Minibinder variants against Clostridioides difficile thiamine phosphate synthase

The target was thiamine phosphate synthase from Clostridioides difficile.

Target sequence: YNVNENKILGLSLHKVEEVDYLEKLIRNQNIKIDYITLSHIYETKCKEGLNPKGIELLKEAKKITDIKIIALGGILPSNVKETLKYCDDFAIMSTIMRSKDIKKTISNYNEKLN

Starting binder sequence: RRRPYALVPAPPGAASLLASLDGSRRAIIIIAPADADLSPFADLDDGVLVVLVDPDGRATARRYPPDDDDEEYRFRLDV

Predicted starting complex, target first:
């Protein structure tokens, strides 16, 4: 891809190595990036109580960049509070597309966030 | 293999949208297809940020419920 502009709204990343590369690119080319998304944080088959690989991705990314991190993928009311310990915001996509009652679904997330 | 999103620079208003994602005001971000029914978002008690994405990657972002001062932001998002 071609990075020929000084301002980029955001990038979708999936690995710690990509975050590390981005930090090097920023330093070398004086590029400003407003946010990154990190996905997928949770797998659909993940049992509750297991240490998801995506949380480790968030933890490691937080150590190496100050860029705003938006977590994406498998985020549910049952895991959102823990997820937000290691990122700035989160996004949902498939849960909303499958919801029969979008208002109730959103309320469930908000109840966990207080 | 997924590729990183390559975002085209957004209009000047996009920086204001990203400022509203500041950690002092946590908003739920919803990514949905451009033809999604948005009527369920019209009367939420708490605001959300809705990002509608076309099949060709064109995206718009807007807060819901909307108010008189809200702006619509256009950008590209590869999903």
């Amino acid at each position: 891809y071609n990075v020929n502009e000084n301002k980029i709204l955001g990038l979708s990343l999936h690995k710690v190595e990509e975050v590390d590369y981005l930090e090097k690119l920023i330093r070398n080319q004086n590029i400003k990036i407003d946010y990154i998304t990190l996905s997928h944080i949770y797998e659909t088959k993940c049992k509750e109580g297991l240490n998801p690989k995506g949380i480790e991705l968030l933890k490691e990314a937080k150590k190496i960049t100050d860029i705003k991190i938006i977590a994406l993928g498998g985020i549910l009311p049952s895991n959102v509070k823990e997820t937000l310990k290691y990122c700035d915001d989160f996004a949902i996509m498939s849960t909303i597309m499958r919801s029969k009652d979008i208002k109730k679904t959103i309320s469930n997330y908000n109840e966990k966030l207080n | 293999r997924r590729r990183p999103y390559a975002l085209v620079p957004a209009p000047p208003g996009a920086a204001s949208l990203l400022a509203s994602l500041d950690g002092s005001r946590r908003a739920i971000i919803i990514i949905a297809p451009a033809d999604a029914d948005l009527s369920p978002f019209a009367d939420l008690d708490d605001g959300v940020l809705v990002v509608l994405v076309d099949p060709d990657g064109r995206a718009t972002a807007r807060r819901y419920p909307p108010d008189d001062d809200d702006e619509e932001y256009r950008f590209r998002l590869d999903v």

All structures and effects described here are predictions from a structural model and have not been verified by experiment.

The first variant carried R3->H, in a loop near the binder's N-terminus. The starting design, which served as the incumbent, could not be placed reliably on the target, so R3 had no known partners. Relative to the incumbent, the predicted interaction was neither stronger nor weaker. H3 made no lasting contact with the target, and the mutation was dropped.

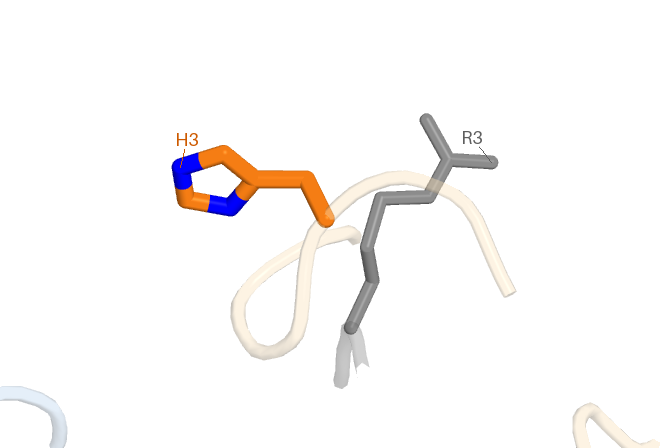
R3->H, with the old binder laid onto the new pose and no target residue near enough to draw; close-ups show the old side chain in gray, the new one in orange and target residues in blue. Here and below, any dashes link polar atoms that lie close in one sampled model; the text follows the consensus of the predictions, so the two can differ.

D43->A removed a negative charge from a binder loop, again with no dependable contacts to start from. Computed against the incumbent, the outcome was flat for binding. A43 only grazed the target's K103, probably too little to anchor the binder, and was not kept.

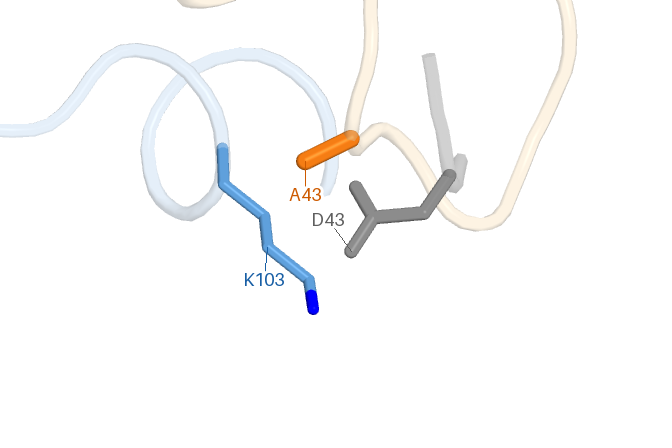
D43->A beside the target's K103.

D43->L put a larger hydrophobic side chain in place of the same unplaced aspartate. When introduced, it had no appreciable effect on predicted binding. The binder still lacked a well-defined position on the target, and D43 stayed.

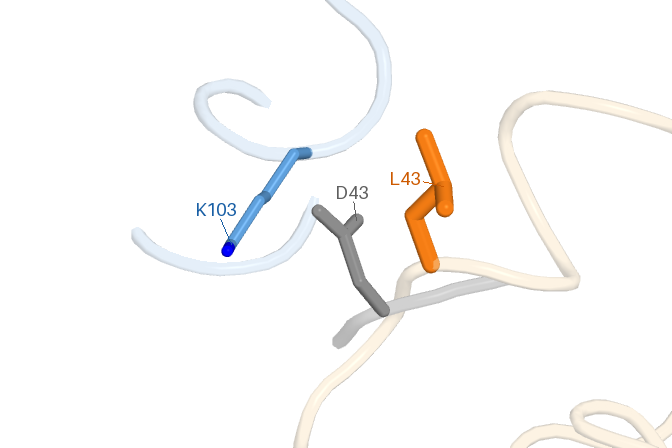
D43->L with the target's K103.

L77->H lay in the binder's fourth strand, where the leucine likewise had no established partners. With this mutation, the binder was predicted to hold the target more firmly. H77 hydrogen-bonded to the target's S12 and Y35 and rested against Y35 and T37. A ring that can both pack and hydrogen-bond probably suited these hydroxyl-bearing strand residues better than a purely hydrophobic side chain. This variant became the incumbent.

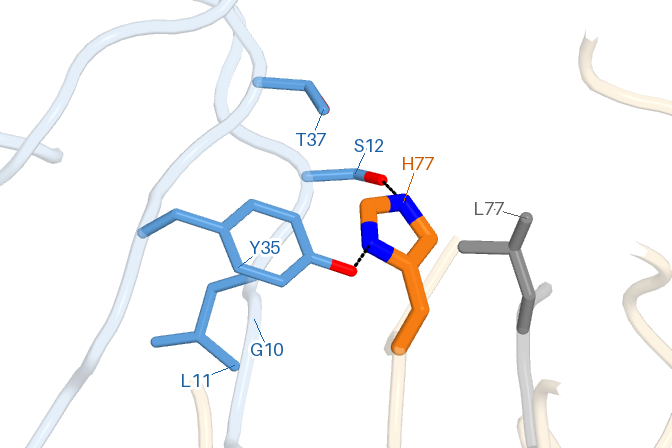
L77->H among the target's G10, L11, S12, Y35 and T37.

D78->V changed the next residue along that strand. D78 paired backbone to backbone with the target's G10 and S12, bonded to S12 through its own backbone, and touched L11. Given the mutation, predicted binding rose. V78 kept the strand pairing and the L11 contact, though not the additional bond to S12. The binder repositioned, bringing its L18, L21 and R26 to the target's I8, Y35 and D88, respectively, while its A36 left M97 and its H77 left T37. Valine favors strands and is a better neighbor for leucine than a carboxylate is, which may explain the gain. It was carried forward.

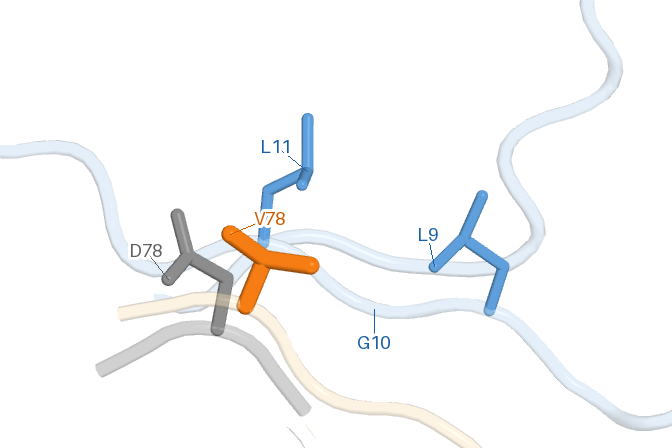
D78->V alongside the target's L9, G10 and L11.

Y5->R replaced a binder loop tyrosine that hydrogen-bonded to the target's D89 and lay against L113. On balance, it was a non-event for predicted binding. R5 found no stable partner, despite its potential to pair with an aspartate. The tyrosine's contacts therefore seemed dispensable, but the incumbent was left unchanged.

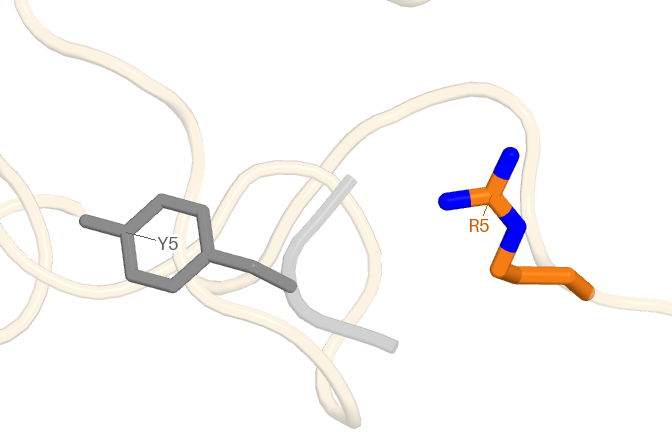
Y5->R, with the old binder laid onto the new pose and no target residue within drawing range.

R76->D reversed a charge in the binder's fourth strand, where R76 made backbone hydrogen bonds with the target's I8 and G10 and leaned on L9. Relative to the incumbent, the mutation made the predicted interaction weaker. D76 preserved the backbone bonds but lost L9. Aspartate lacks arginine's long aliphatic stem and is a poor strand former, and either could have contributed. R76 was retained.

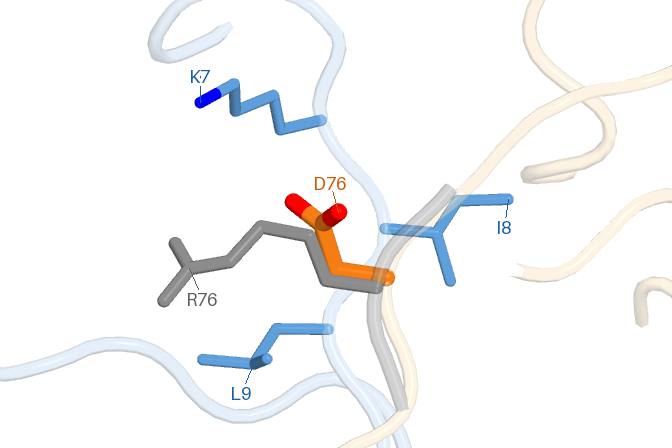
R76->D near the target's K7, I8 and L9.

I29->L was a conservative swap in the binder's first strand. I29 touched the target's A91 and paired with the backbone of I92. The computed outcome against the incumbent was flat for binding. L29 kept both interactions and also reached I70, while the binder's Y73 lost its hydrogen bond to the target's I8 backbone. The two similarly sized side chains appeared interchangeable, and the mutation was not adopted.

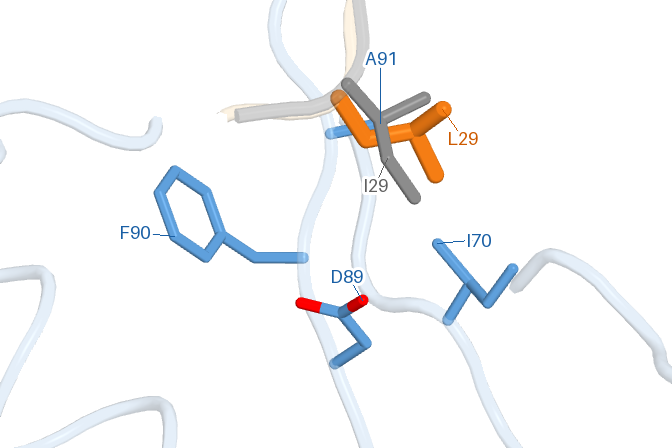
I29->L with the target's I70, D89, F90 and A91.

V78->Y enlarged the binder strand residue that sat against the target's L11 and paired with G10 and S12. When introduced, it impaired predicted binding. Y78 kept those interactions and added L9, but the binder moved: its Y73 lost both its packing and its hydrogen bond with the target's I8, and its A14 met I8 instead. The ring may have been too bulky to fit without disturbing the rest of the strand. V78 stayed.

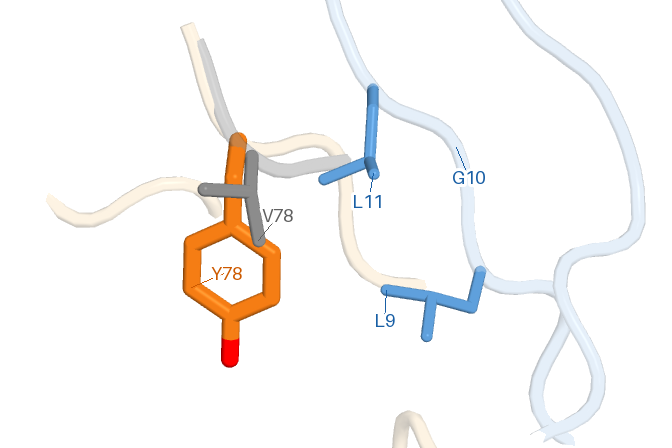
V78->Y alongside the target's L9, G10 and L11.

F75->M exchanged a ring for a flexible chain in the binder's fourth strand, where F75 contacted the target's I8 and Y35. With methionine, the binder was predicted to hold the target far less firmly. M75 touched the same residues, yet the binder settled differently. Its A14 reached the target's I8, but its I31 lost backbone pairing with S94, F41 left M97, and D43 lost a backbone bond to K103. The rigid ring probably helped set the orientation on which those distant contacts depended. The variant was discarded.

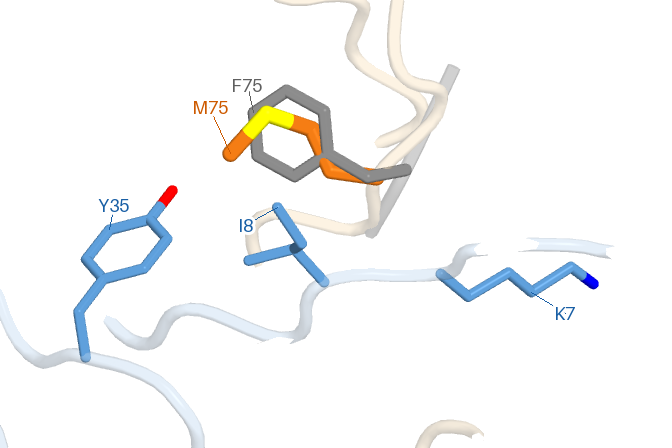
F75->M with the target's K7, I8 and Y35.

R74->D reversed the charge of the adjacent binder strand residue, whose backbone hydrogen-bonded to the target's K7. Given this mutation, predicted binding dropped sharply. D74 had no persistent contact, and the binder changed position. Its L44 gained the target's I106, but its I31, D43 and Y73 lost hydrogen bonds to S94, K103 and I8, respectively. Aspartate's low strand propensity may have unsettled this stretch, though the contacts do not establish a cause. The incumbent stood.

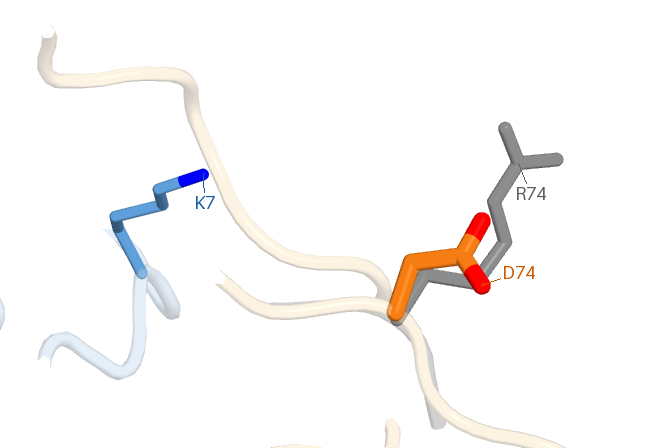
R74->D near the target's K7.

P40->M altered a binder loop proline that rested on I102, in a target helix. Overall, it was a loss for predicted binding. M40 still met I102, and the repositioned binder brought its L44 to I106. However, its L18 left the target's I8, F41 left M97, and I31 no longer paired with S94. Proline's constrained backbone may have held the loop in a useful shape, and P40 was kept.

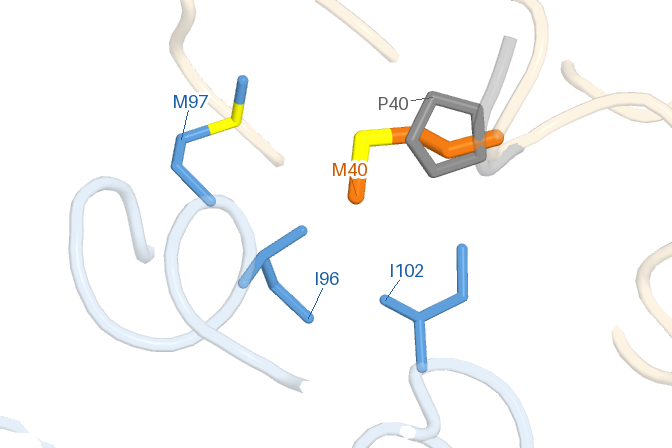
P40->M facing the target's I96, M97 and I102.

I29->W placed a large aromatic side chain in the binder's first strand, where isoleucine touched the target's A91 and paired with I92. Relative to the incumbent, it made the predicted interaction stronger. W29 spanned the target's Y35, I70 and A91 and extended the backbone pairing to F90. The binder's R26, A27 and L44 gained contacts with L84, D89 and I106, respectively, while its L18 and Y73 gave up interactions with I8, and its I31 with L72. The broad indole probably covered a hydrophobic patch on the target's sheet that isoleucine and leucine only partly filled. This variant became the incumbent.

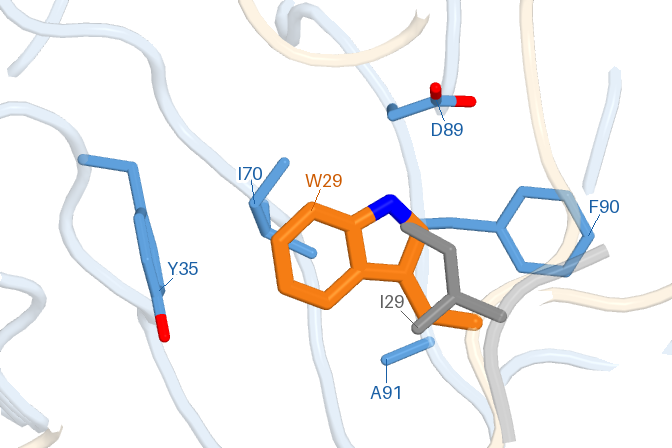
I29->W among the target's Y35, I70, D89, F90 and A91.

V8->G removed a binder loop side chain that had no consistent contact with the target. Computed against the incumbent, the outcome was flat for binding. G8 made none either. The binder's Y5 picked up the target's D89, F90 and L113, while its R26, A27 and D46 lost L84, D89 and N110, respectively. These peripheral changes may have offset one another, and the mutation was set aside.

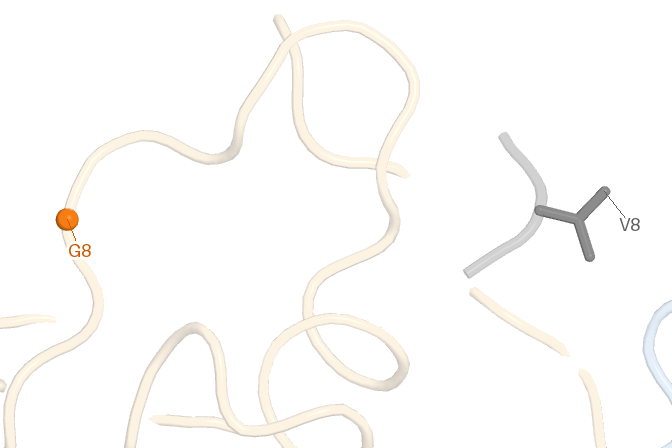
V8->G, with the old binder laid onto the new pose and no target residue close enough to show.

I31->L changed a residue of the binder's first strand that touched the target's A91 and paired with the backbones of I92 and S94. When introduced, it had no clear effect on predicted binding. L31 kept the pairing but lost A91, and the binder's L18 regained the target's I8. The backbone seemed to matter more here than the exact branching of the side chain. I31 remained.

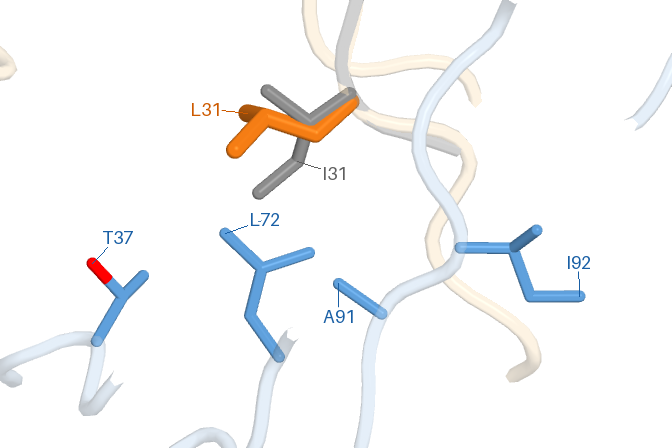
I31->L with the target's T37, L72, A91 and I92.

L21->E put a charge into the binder's first helix, where L21 nestled against the target's I8 and Y35. With glutamate, the binder was predicted to hold the target much less firmly. E21 made no stable contact, and the binder's placement changed. Its L17 lost the target's I8, and its S20 and I31 lost hydrogen bonds to D89 and S94. New contacts from the binder's L18, W29 and I31 to I8, D89 and M93, respectively, did not compensate. Burying a carboxylate against this nonpolar surface would probably be costly. The variant was rejected.

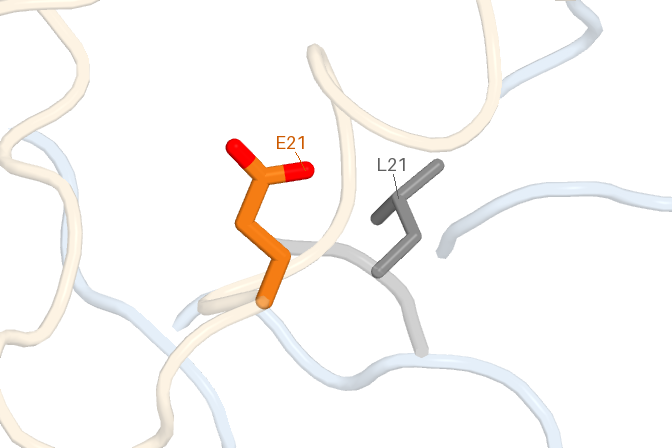
L21->E, with the old binder laid onto the new pose and no target residue near enough to draw.

V48->A trimmed a residue in the binder's second strand that touched the target's I106. Given the mutation, predicted binding stayed level. A48 no longer held that contact; elsewhere, the binder's Y73 gained the target's N6 and its L17 lost I8. The binder's L44 also covered I106, which may have made the valine expendable. The incumbent was unchanged.

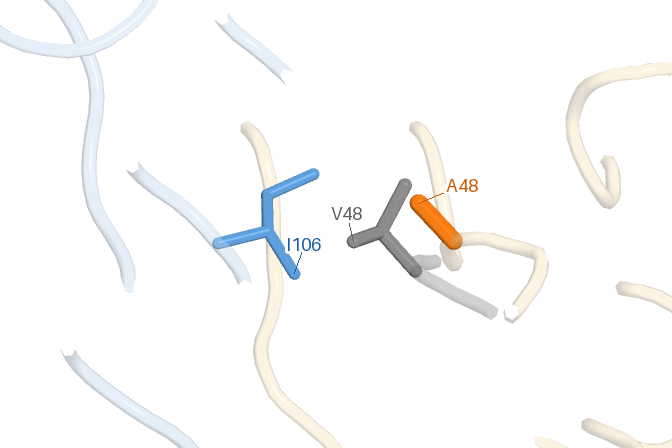
V48->A opposite the target's I106.

W29->Y substituted a smaller, more polar aromatic for the binder tryptophan that covered the target's Y35, I70 and A91 and paired with F90 and I92. On balance, it was a loss for predicted binding. Y29 touched I70, D89, F90 and A91 but lost Y35 and the backbone bond to F90. The binder's first helix gained contacts with the target's I8 and K68, while its A27, I28 and D46 lost D89, I92 and N110, respectively. Aromatic character alone was apparently not enough, and the indole's reach to Y35 probably mattered. W29 stayed.

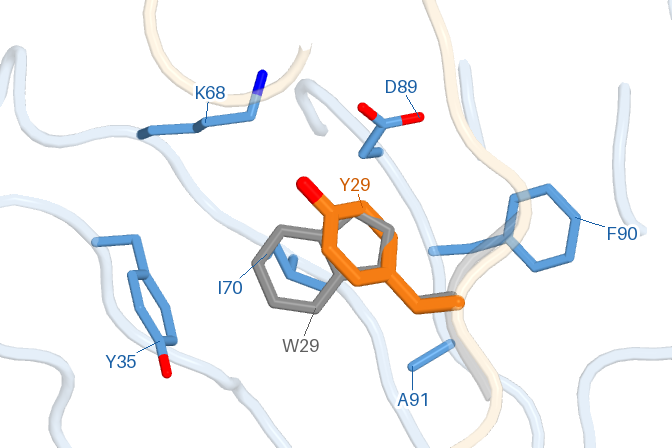
W29->Y among the target's Y35, K68, I70, D89, F90 and A91.

R74->E reversed a charge in the binder's fourth strand, where R74 by now only brushed the target's N6. Relative to the incumbent, the mutation made the predicted interaction stronger. E74 itself just skimmed the target's K7. Elsewhere, the binder's R26 formed a salt bridge with D89, its L18 returned to I8, and its I28 reached I106. Negative charge alone could not account for the gain, since aspartate had fared much worse here. Glutamate is longer and better tolerated in strands, but it was also tried in a binder that already had W29, so the cause remained uncertain. The mutation was kept.

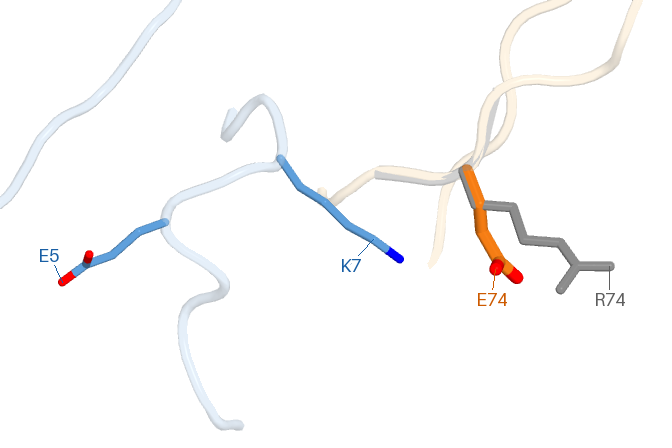
R74->E near the target's E5 and K7.

That variant was the best overall. It combined I29->W, R74->E, L77->H and D78->V, had a confidently modelled interface, and was predicted to bind far better than the starting design.

Final binder sequence: RRRPYALVPAPPGAASLLASLDGSRRAIWIIAPADADLSPFADLDDGVLVVLVDPDGRATARRYPPDDDDEEYEFRHVV

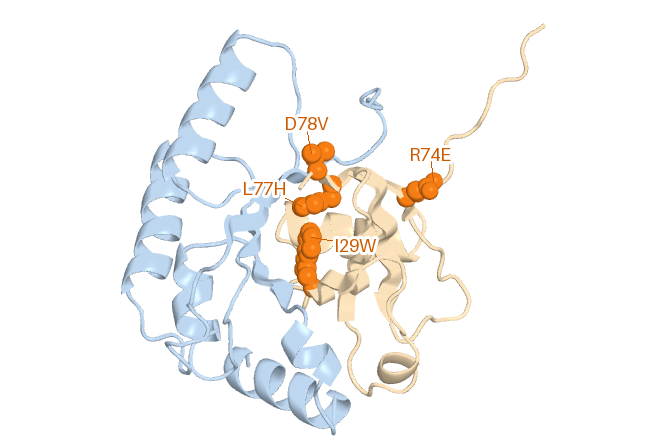
The whole final complex, with the target in pale blue, the binder in pale orange and the side chains that differ from the start as orange spheres.

The predictions favored a binder that paired backbones with two stretches of the target: binder residues 76 to 78 along I8 to S12, and binder residues 29 to 31 along F90 to I92. On the first, they favored histidine at 77 to hydrogen-bond with the target's S12 and Y35, and a compact hydrophobic valine at 78 beside L11. On the second, they favored tryptophan at 29, broad enough to bridge the target's Y35, I70 and A91, while isoleucine and leucine served equally at 31. The target's I8 and Y35 called for hydrophobic cover, supplied by leucine at binder position 21 and a rigid phenylalanine at 75. The binder's P40, F41 and L44 covered the helical patch around the target's I102, with proline preferred to methionine at 40. Glutamate was favored at binder position 74, for reasons the contacts left unclear, whereas the changes tried at 3, 5, 8, 43 and 48 made little difference.

The predictions argued most strongly against glutamate at binder position 21, methionine at 75 and aspartate at 74. They also disfavored aspartate at 76 and 78, and tyrosine in place of V78 or W29. Keeping or adding a local contact did not suffice when a mutation disturbed the binder's fit across the rest of the target.